The starting design is an 88-residue minibinder that sets its first three helices against a DUF4351 domain-containing protein from Faecalibacillus.

Starting design: MKYYFTLKELLDYLEKNPEAKKEFKKRLKLFLKLLREKVNNGELPPKYYAPGIDYFFGRAAEAVKNGIPPEEVLKDPEKLIEEFIKLQ

Target: MRNIKSRYFETGKLSTLETLLKVKLGSLSKILEEQLSNISIEQLDELAVNILNINSEEDVMKLLH

Modelled complex:
Amino acid sequence: MRNIKSRYFETGKLSTLETLLKVKLGSLSKILEEQLSNISIEQLDELAVNILNINSEEDVMKLLH
Amino acid sequence: MKYYFTLKELLDYLEKNPEAKKEFKKRLKLFLKLLREKVNNGELPPKYYAPGIDYFFGRAAEAVKNGIPPEEVLKDPEKLIEEFIKLQ
């Protein structure tokens, strides 16, 4: 059970990992944003560890499987 | 969008410094392990897991912004977790 919506979102700030993805990719599709809001703690760990090597939304989707 | 550019500076630094990138990843893995242990032990509510990750990246980004090697501020993940918990 993972919730990437934190109190930081309530102040108008995006989570760090979503922001890093936007920096690397430019923008996020609605489909990917939806999936990120529902990821598990294990998927969150995978995303965090691999964030520096992500170059496409396809890379993110592979990590989340 | 000040946070966006701060995180961009961190990414730029790590891409330009491969050994720092490798060390960053190593320390992140250790931090995640210890953060998970705190959650499993009941010392940290699960809702603070993602904010804990935010803190790790935030401390690294702040270091780069201030001209400090991020490995210096990230060398003691237990201390980082203690600092994070105090802020909650």

The binder's first helix lies along the target from Thr16 to Lys24, and its second follows the target from Ile41 to Asn53. Its third bridges both stretches, reaching target Thr16, Leu17, Leu44 and Ile51. All structures and binding effects here are computed, and none is measured. Mutations always refer to the binder, and each trial builds on the best design so far, called the reference.

We begin with Y3E and Y4E in the first helix. Binder Tyr3 hydrogen-bonds to target Thr16, while Tyr4 rests on target Thr19, Lys22 and Val23. What should we expect? Binding is predicted to be comparable, so the reference stays. Glu3 only grazes target Lys13 and Glu4 keeps target Thr19, suggesting that neither ring is essential.

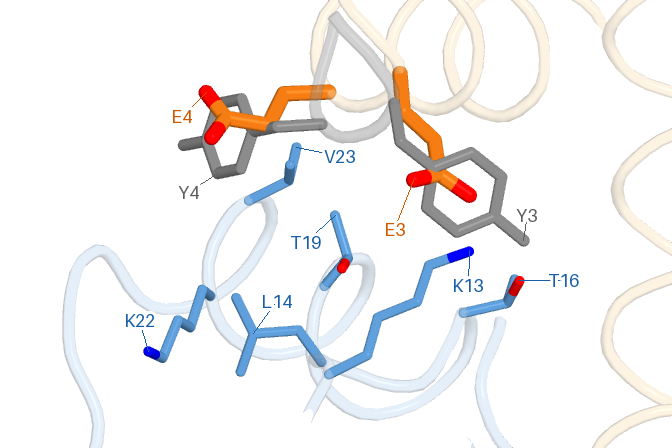
Y3E and Y4E near target Thr16, Thr19 and Val23, with old side chains gray, new ones orange and target residues blue. These views use one predicted model apiece and draw its polar contacts as dashes; only those that persist from model to model count as bonds in the text.

Further along, L7I and L11Y replace leucines that touch target Thr16, Thr19 and Leu20, and target Leu20, Val23 and Lys24, respectively. Would you agree that this improves binding? The prediction disagrees: it is about equal. The pose shifts, with Ile7 on target Leu20 and Val23, while Tyr11 hydrogen-bonds to the target's Leu20 backbone and reaches its Ile51 and Leu52. Contacts lost by binder Tyr3 and Tyr4 may offset the gains.

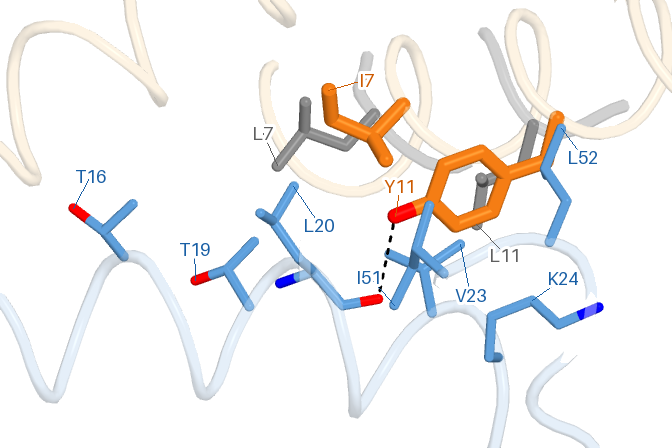
L7I and L11Y with target Leu20, Val23, Ile51 and Leu52.

Y3Q and L11I again alter the tyrosine on target Thr16 and the leucine on target Leu20, Val23 and Lys24. Stronger or weaker? Neither, as modelled. Gln3 preserves the hydrogen bond, while Ile11 retains only target Leu20. A new salt bridge from binder Glu15 to target Lys24 may compensate.

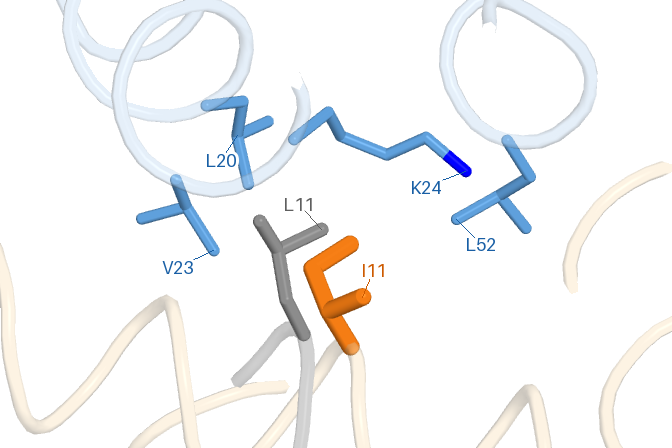
L11I with target Leu20, Val23 and Lys24.

K8I changes a lysine on target Val23, and F57W enlarges a third-helix ring lying against target Thr16, Leu17, Leu20 and Ile51. Is binding worse? Yes, it is predicted to be. Ile8 keeps its partner, but Trp57 trades target Leu17 for Leu52, and binder Leu28 leaves target Ala48. The larger ring may fit this hydrophobic patch poorly, though its effect is not isolated.

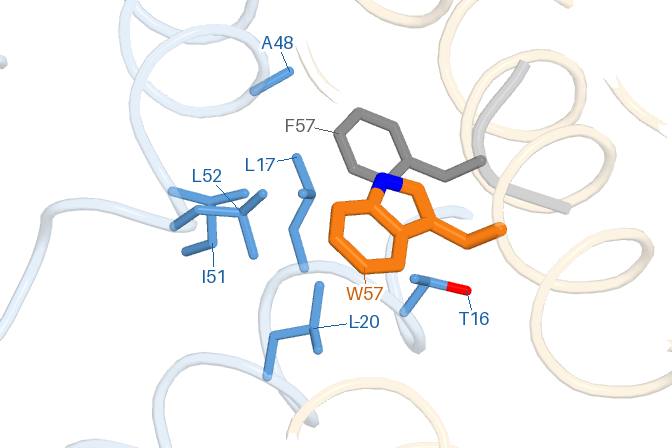
F57W with target Leu17, Leu20, Ile51 and Leu52.

Next come K2P, P51G and D54N. Binder Lys2 and Pro51 make no lasting contact, while Asp54, in the third helix, hydrogen-bonds to the backbone and side chain of target Thr16. How should this fare? Predicted binding improves, and all three mutations enter the reference. Asn54 keeps those bonds and adds one to the backbone of target Lys13, a residue Gly51 brushes; Pro2 stays off the interface. An amide can donate hydrogen bonds as well as accept them, which may help, but the credit belongs to the set.

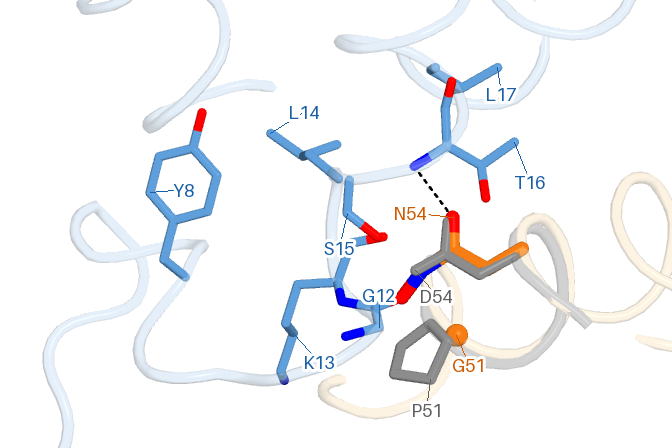
D54N and P51G with target Lys13, Ser15 and Thr16.

Y3M removes the hydroxyl bonded to target Thr16, and L34V shortens a second-helix residue outside the interface. Is it fair to call this a better binder? No, it is computed to be about equal. Met3 finds target Arg7, Tyr8 and Ser15, perhaps making up for the lost bond through packing.

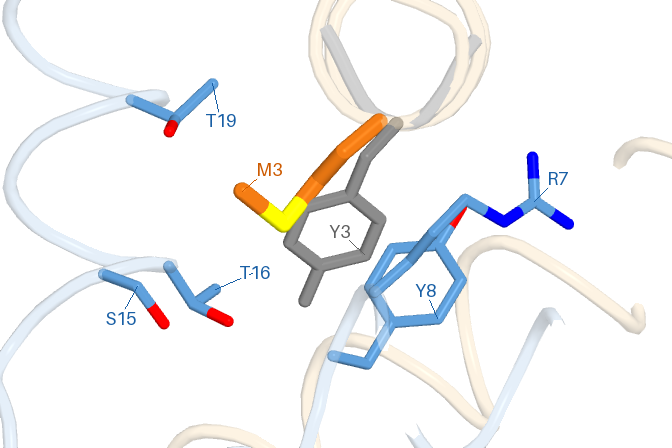
Y3M with target Arg7, Tyr8 and Ser15, the old binder laid onto the new pose.

Consider Y4R, T6L and Y55F. Of the old residues, only Tyr4 steadily touches the target, at its Thr19 and Val23. Does binding strengthen or weaken? It is expected to stay on par. Arg4 keeps both contacts, plausibly through its hydrocarbon stem, and Leu6 and Phe55 find no steady partner.

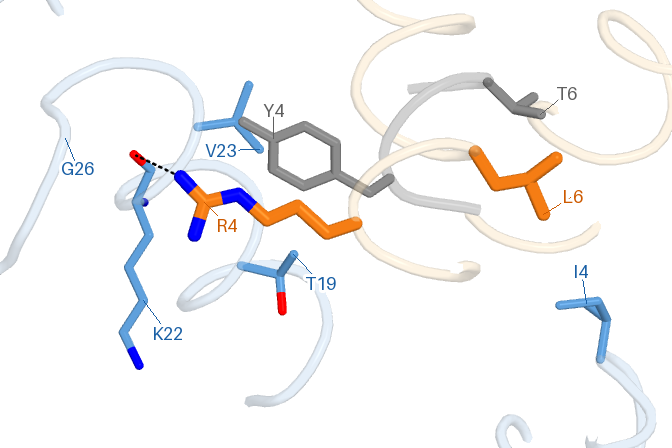
Y4R and T6L with target Thr19, Lys22 and Val23.

Now Y4R, on target Thr19 and Val23, comes with L14F, at a first-helix leucine touching target Leu52. Is this one worse? No, the prediction is equivalent. Both positions keep their partners. Binder Lys21 gains a hydrogen bond to target Asn53 and binder Leu28 reaches target Val49, without evident benefit.

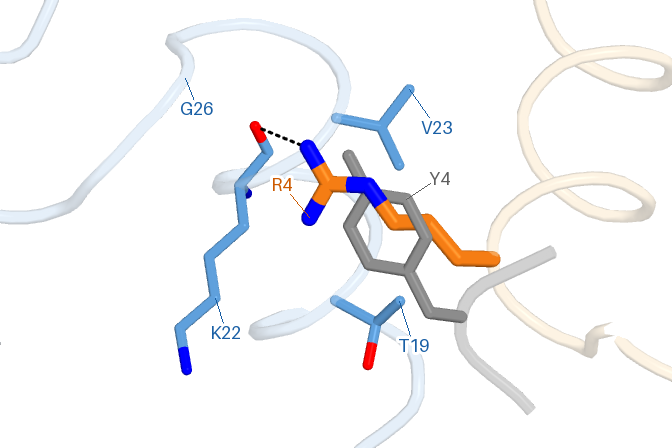
Y4R with target Thr19, Lys22, Val23 and Gly26.

Take Y4R with E15M and L32E. Tyr4 lies on target Thr19 and Val23, Glu15 skims target Leu52, and Leu32, in the second helix, leans on target Asp45. What is the likely result? Predicted binding is greatly impaired, and no reliable pose emerges. Repulsion between Glu32 and target Asp45 is plausible, but there are no contacts to check.

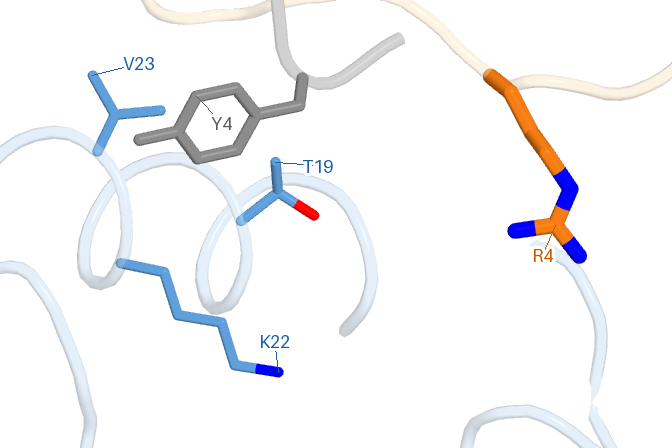
Y4R with target Thr19, Lys22 and Val23, the variant laid onto the earlier design's pose.

Suppose Y4R, on target Thr19 and Val23, is paired only with Y55F, off the interface. A better binder, would you say? The modelled binding is about equal. Arg4 again holds the same partners, so this position seems tolerant.

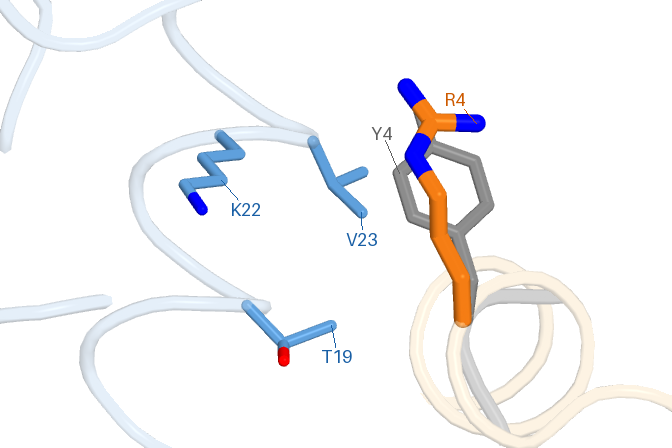
Y4R beside target Thr19, Lys22 and Val23.

L14D, L28R and L32A replace leucines resting on target Leu52, Ala48 and Asp45, respectively. Stronger or weaker? Far weaker, by prediction, and the binder cannot be placed with confidence. Putting charges against nonpolar residues while trimming Leu32 probably undermines the packing, though the effects cannot be separated.

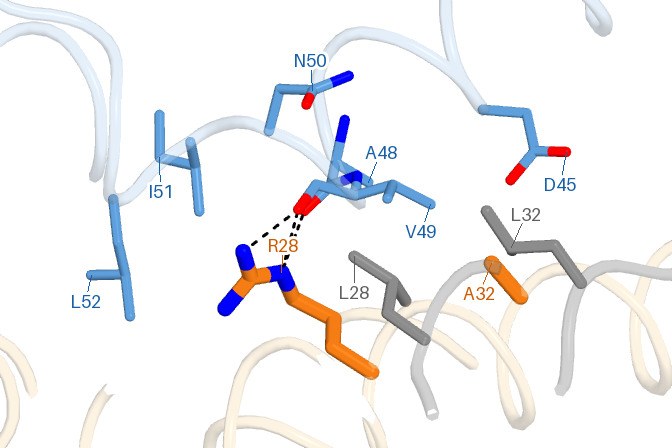
L28R and L32A with target Asp45, Ala48 and Val49.

Turn to L32Y, Y49E and G51K. Leu32 touches target Asp45; Tyr49, in the third helix, hydrogen-bonds to that aspartate and contacts target Ile41; Gly51 grazes target Lys13. Does binding suffer? Yes, it is predicted to be far worse, with no trustworthy pose. Exchanging a hydrogen-bond donor for an acid beside target Asp45 may contribute, as may crowding by Tyr32.

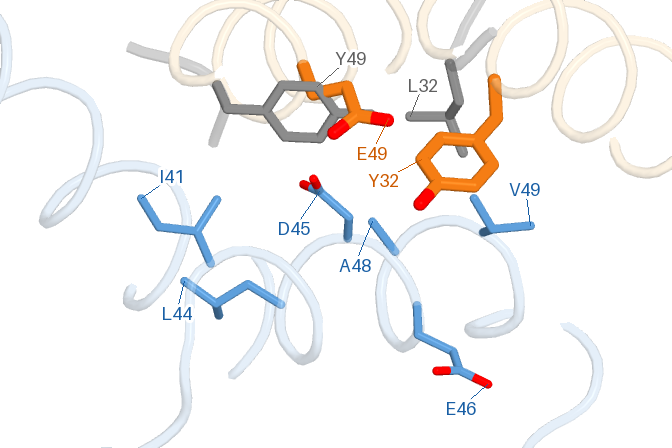
L32Y and Y49E with target Ile41, Leu44 and Asp45.

L32E and P46S change the leucine on target Asp45 and a proline that just reaches target Ile41. What do you expect? Computed binding is severely impaired. Ser46 remains marginal, while Glu32 lies against target Asp45 and Val49, bringing negative charges together. Binder Leu28 and Ile53 both lose target Ala48. Repulsion is the likely cause, consistent with the earlier trial containing L32E.

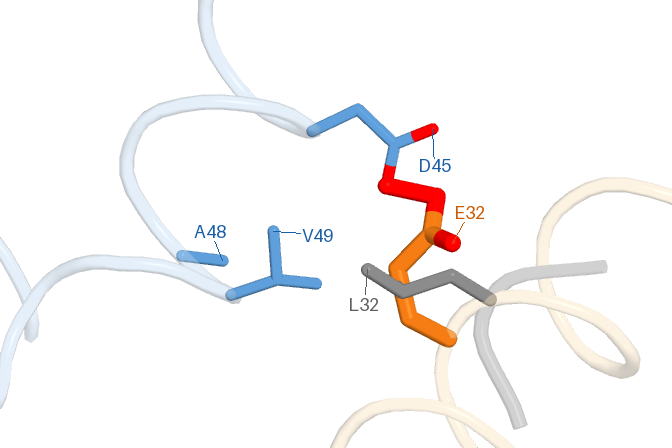
L32E with target Asp45, Ala48 and Val49.

F24L shrinks a second-helix residue on target Leu52, and K47R replaces a lysine with no steady partner. Would you back this as an improvement? The prediction does not: binding is worse. Arg47 makes a backbone-to-backbone hydrogen bond with target Gly12, but Leu24 scarcely reaches target Leu52. Binder Leu28, Leu32 and Phe57 also lose contacts, suggesting that the Phe24 ring supports the surrounding packing.

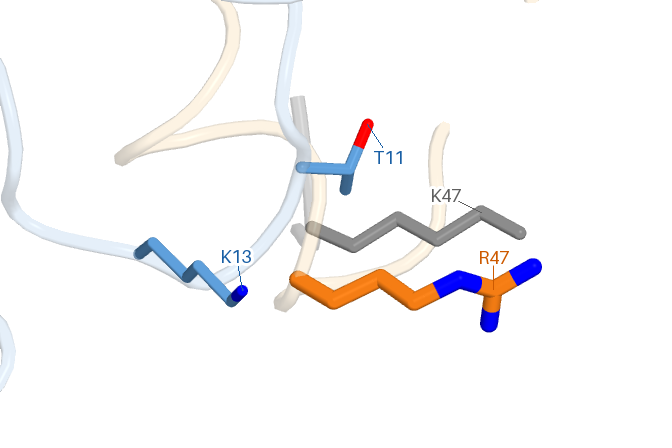
K47R with target Thr11 and Lys13.

Now combine Y3M and L14F, at the tyrosine bonded to target Thr16 and the leucine on target Leu52. Stronger or weaker? Stronger, as predicted, and this becomes the reference. Met3 settles on target Ser15 and Thr19, and Phe14 keeps target Leu52. As in the earlier L14F trial, binder Lys21 bonds to target Asn53 and binder Leu28 gains target Val49. Each mutation has appeared in a neutral pair, so the benefit may depend on their combination.

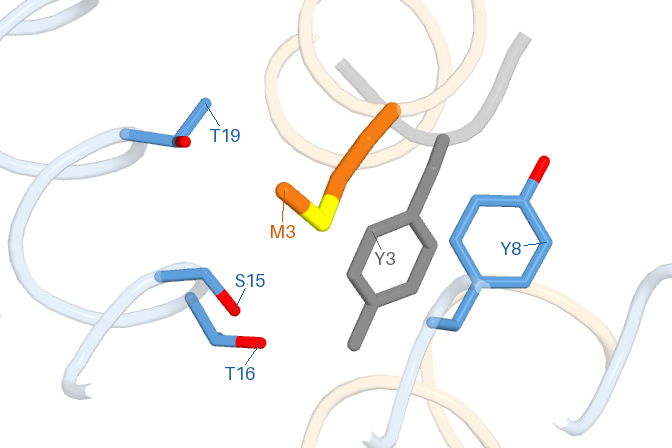
Y3M with target Ser15, Thr16 and Thr19.

Try Y4E, K21R and K25L. Tyr4 touches target Thr19 and Val23; in the second helix, Lys21 meets target Leu52 and Asn53, and Lys25 meets target Val49. Is binding any worse? No, it is modelled as equivalent. Glu4 and Arg21 keep their partners, Arg21 adds a hydrogen bond to the target's Leu52 backbone, and Leu25 moves onto that same leucine. These look like roughly even exchanges.

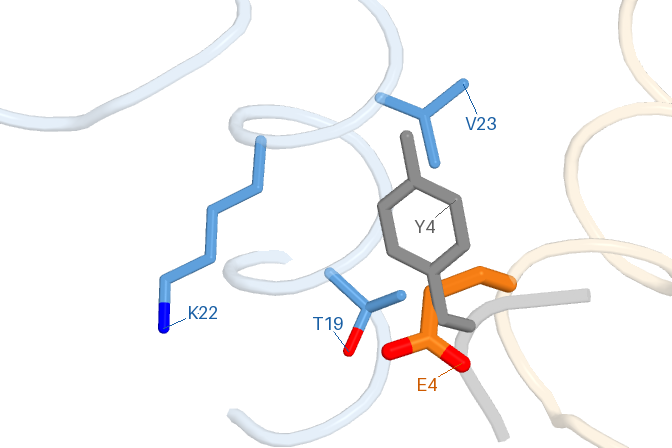
Y4E with target Thr19, Lys22 and Val23.

N54F, G58M and R59M all fall in the third helix. Asn54 now hydrogen-bonds to target Lys13, Ser15 and Thr16, while the other two lack steady contacts. How should binding respond? It is predicted to be impaired. Phe54 rests on target Gly12 and Thr16 without those bonds, and neither methionine engages. Binder Lys47 also loses a backbone bond to target Gly12, so this loop region probably needs a polar partner.

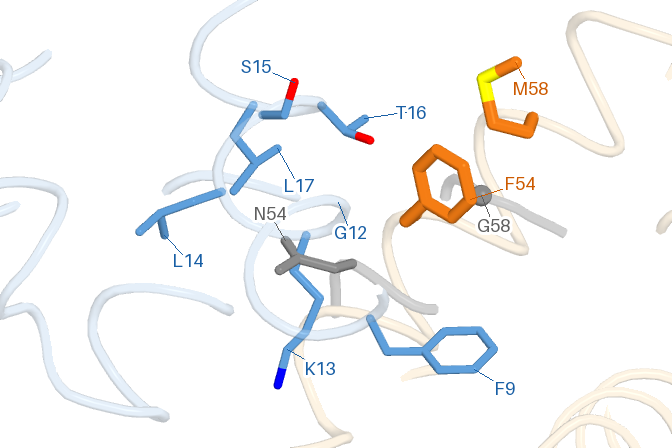
N54F and G58M with target Gly12, Lys13, Ser15 and Thr16.

Y4E and L7E replace the tyrosine on target Thr19 and Val23 and the leucine on target Thr16, Thr19 and Leu20. Would you agree that this binds better? The computed answer is that it binds worse. Glu4 keeps its contacts, while Glu7 loses target Thr16 and stays against target Thr19 and Leu20. Since other variants tolerate Y4E, the charge beside target Leu20 is the likelier cause.

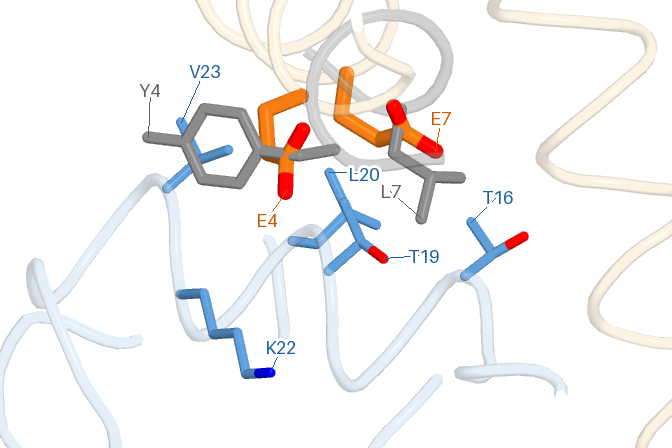
L7E and Y4E with target Thr16, Thr19, Leu20 and Val23.

I53V trims a third-helix side chain touching target Leu17, Leu44 and Ala48, while L87M lies off the interface in the fifth helix. Stronger or weaker? Neither, by prediction, so the reference stands. Val53 gives up target Ala48 but keeps both leucines, which appears to be enough.

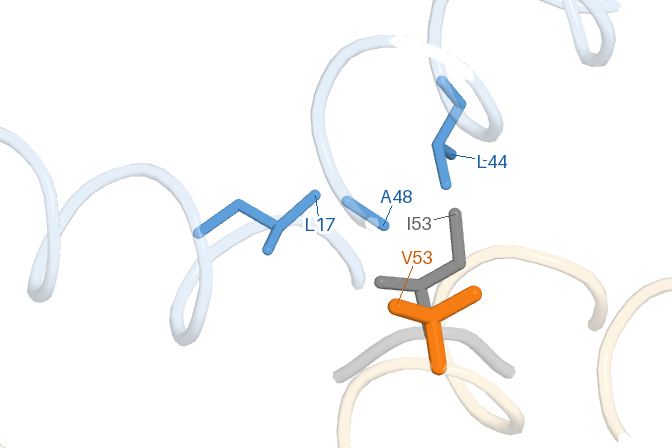
I53V with target Leu17, Leu44 and Ala48.

The best design overall carries K2P, Y3M, L14F, P51G and D54N. It is predicted to bind better than the starting design, and its interface is modelled with confidence.

Final design: MPMYFTLKELLDYFEKNPEAKKEFKKRLKLFLKLLREKVNNGELPPKYYAGGINYFFGRAAEAVKNGIPPEEVLKDPEKLIEEFIKLQ

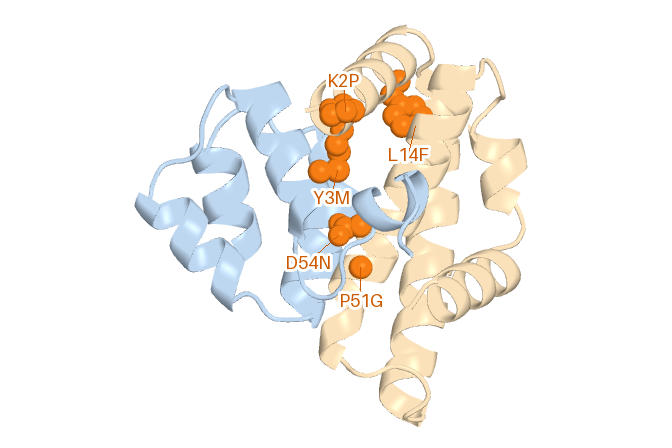
The final complex, with the target pale blue, the binder pale orange and side chains that differ from the start as orange spheres.

So what does this target want? The predictions favor a hydrophobic core: binder Leu7 and Leu11 against target Leu20, binder Phe14 and Phe24 on target Leu52, binder Leu28 over target Ala48 and Val49, and binder Ile53 and Phe57 on target Leu17. Around target Asp45, they favor a binder that offers uncharged Leu32, a hydrogen bond from Tyr49 and a salt bridge from Arg36, though no trial varies that arginine. Where the target's loop enters its helix, from Gly12 to Thr16, they favor a small hydrogen-bonding side chain such as binder Asn54.

Binder positions 3 and 4 accept varied chemistry, with Met3 favored alongside Phe14, and positions 7, 11 and 53 tolerate some other largely nonpolar side chains. Because the mutations come in groups, the warnings are inferences. The predictions lean against acids facing target Asp45, charges at binder positions 7, 14 and 28, a hydrophobic ring at 54, a smaller side chain at 24 and a bulkier one at 57.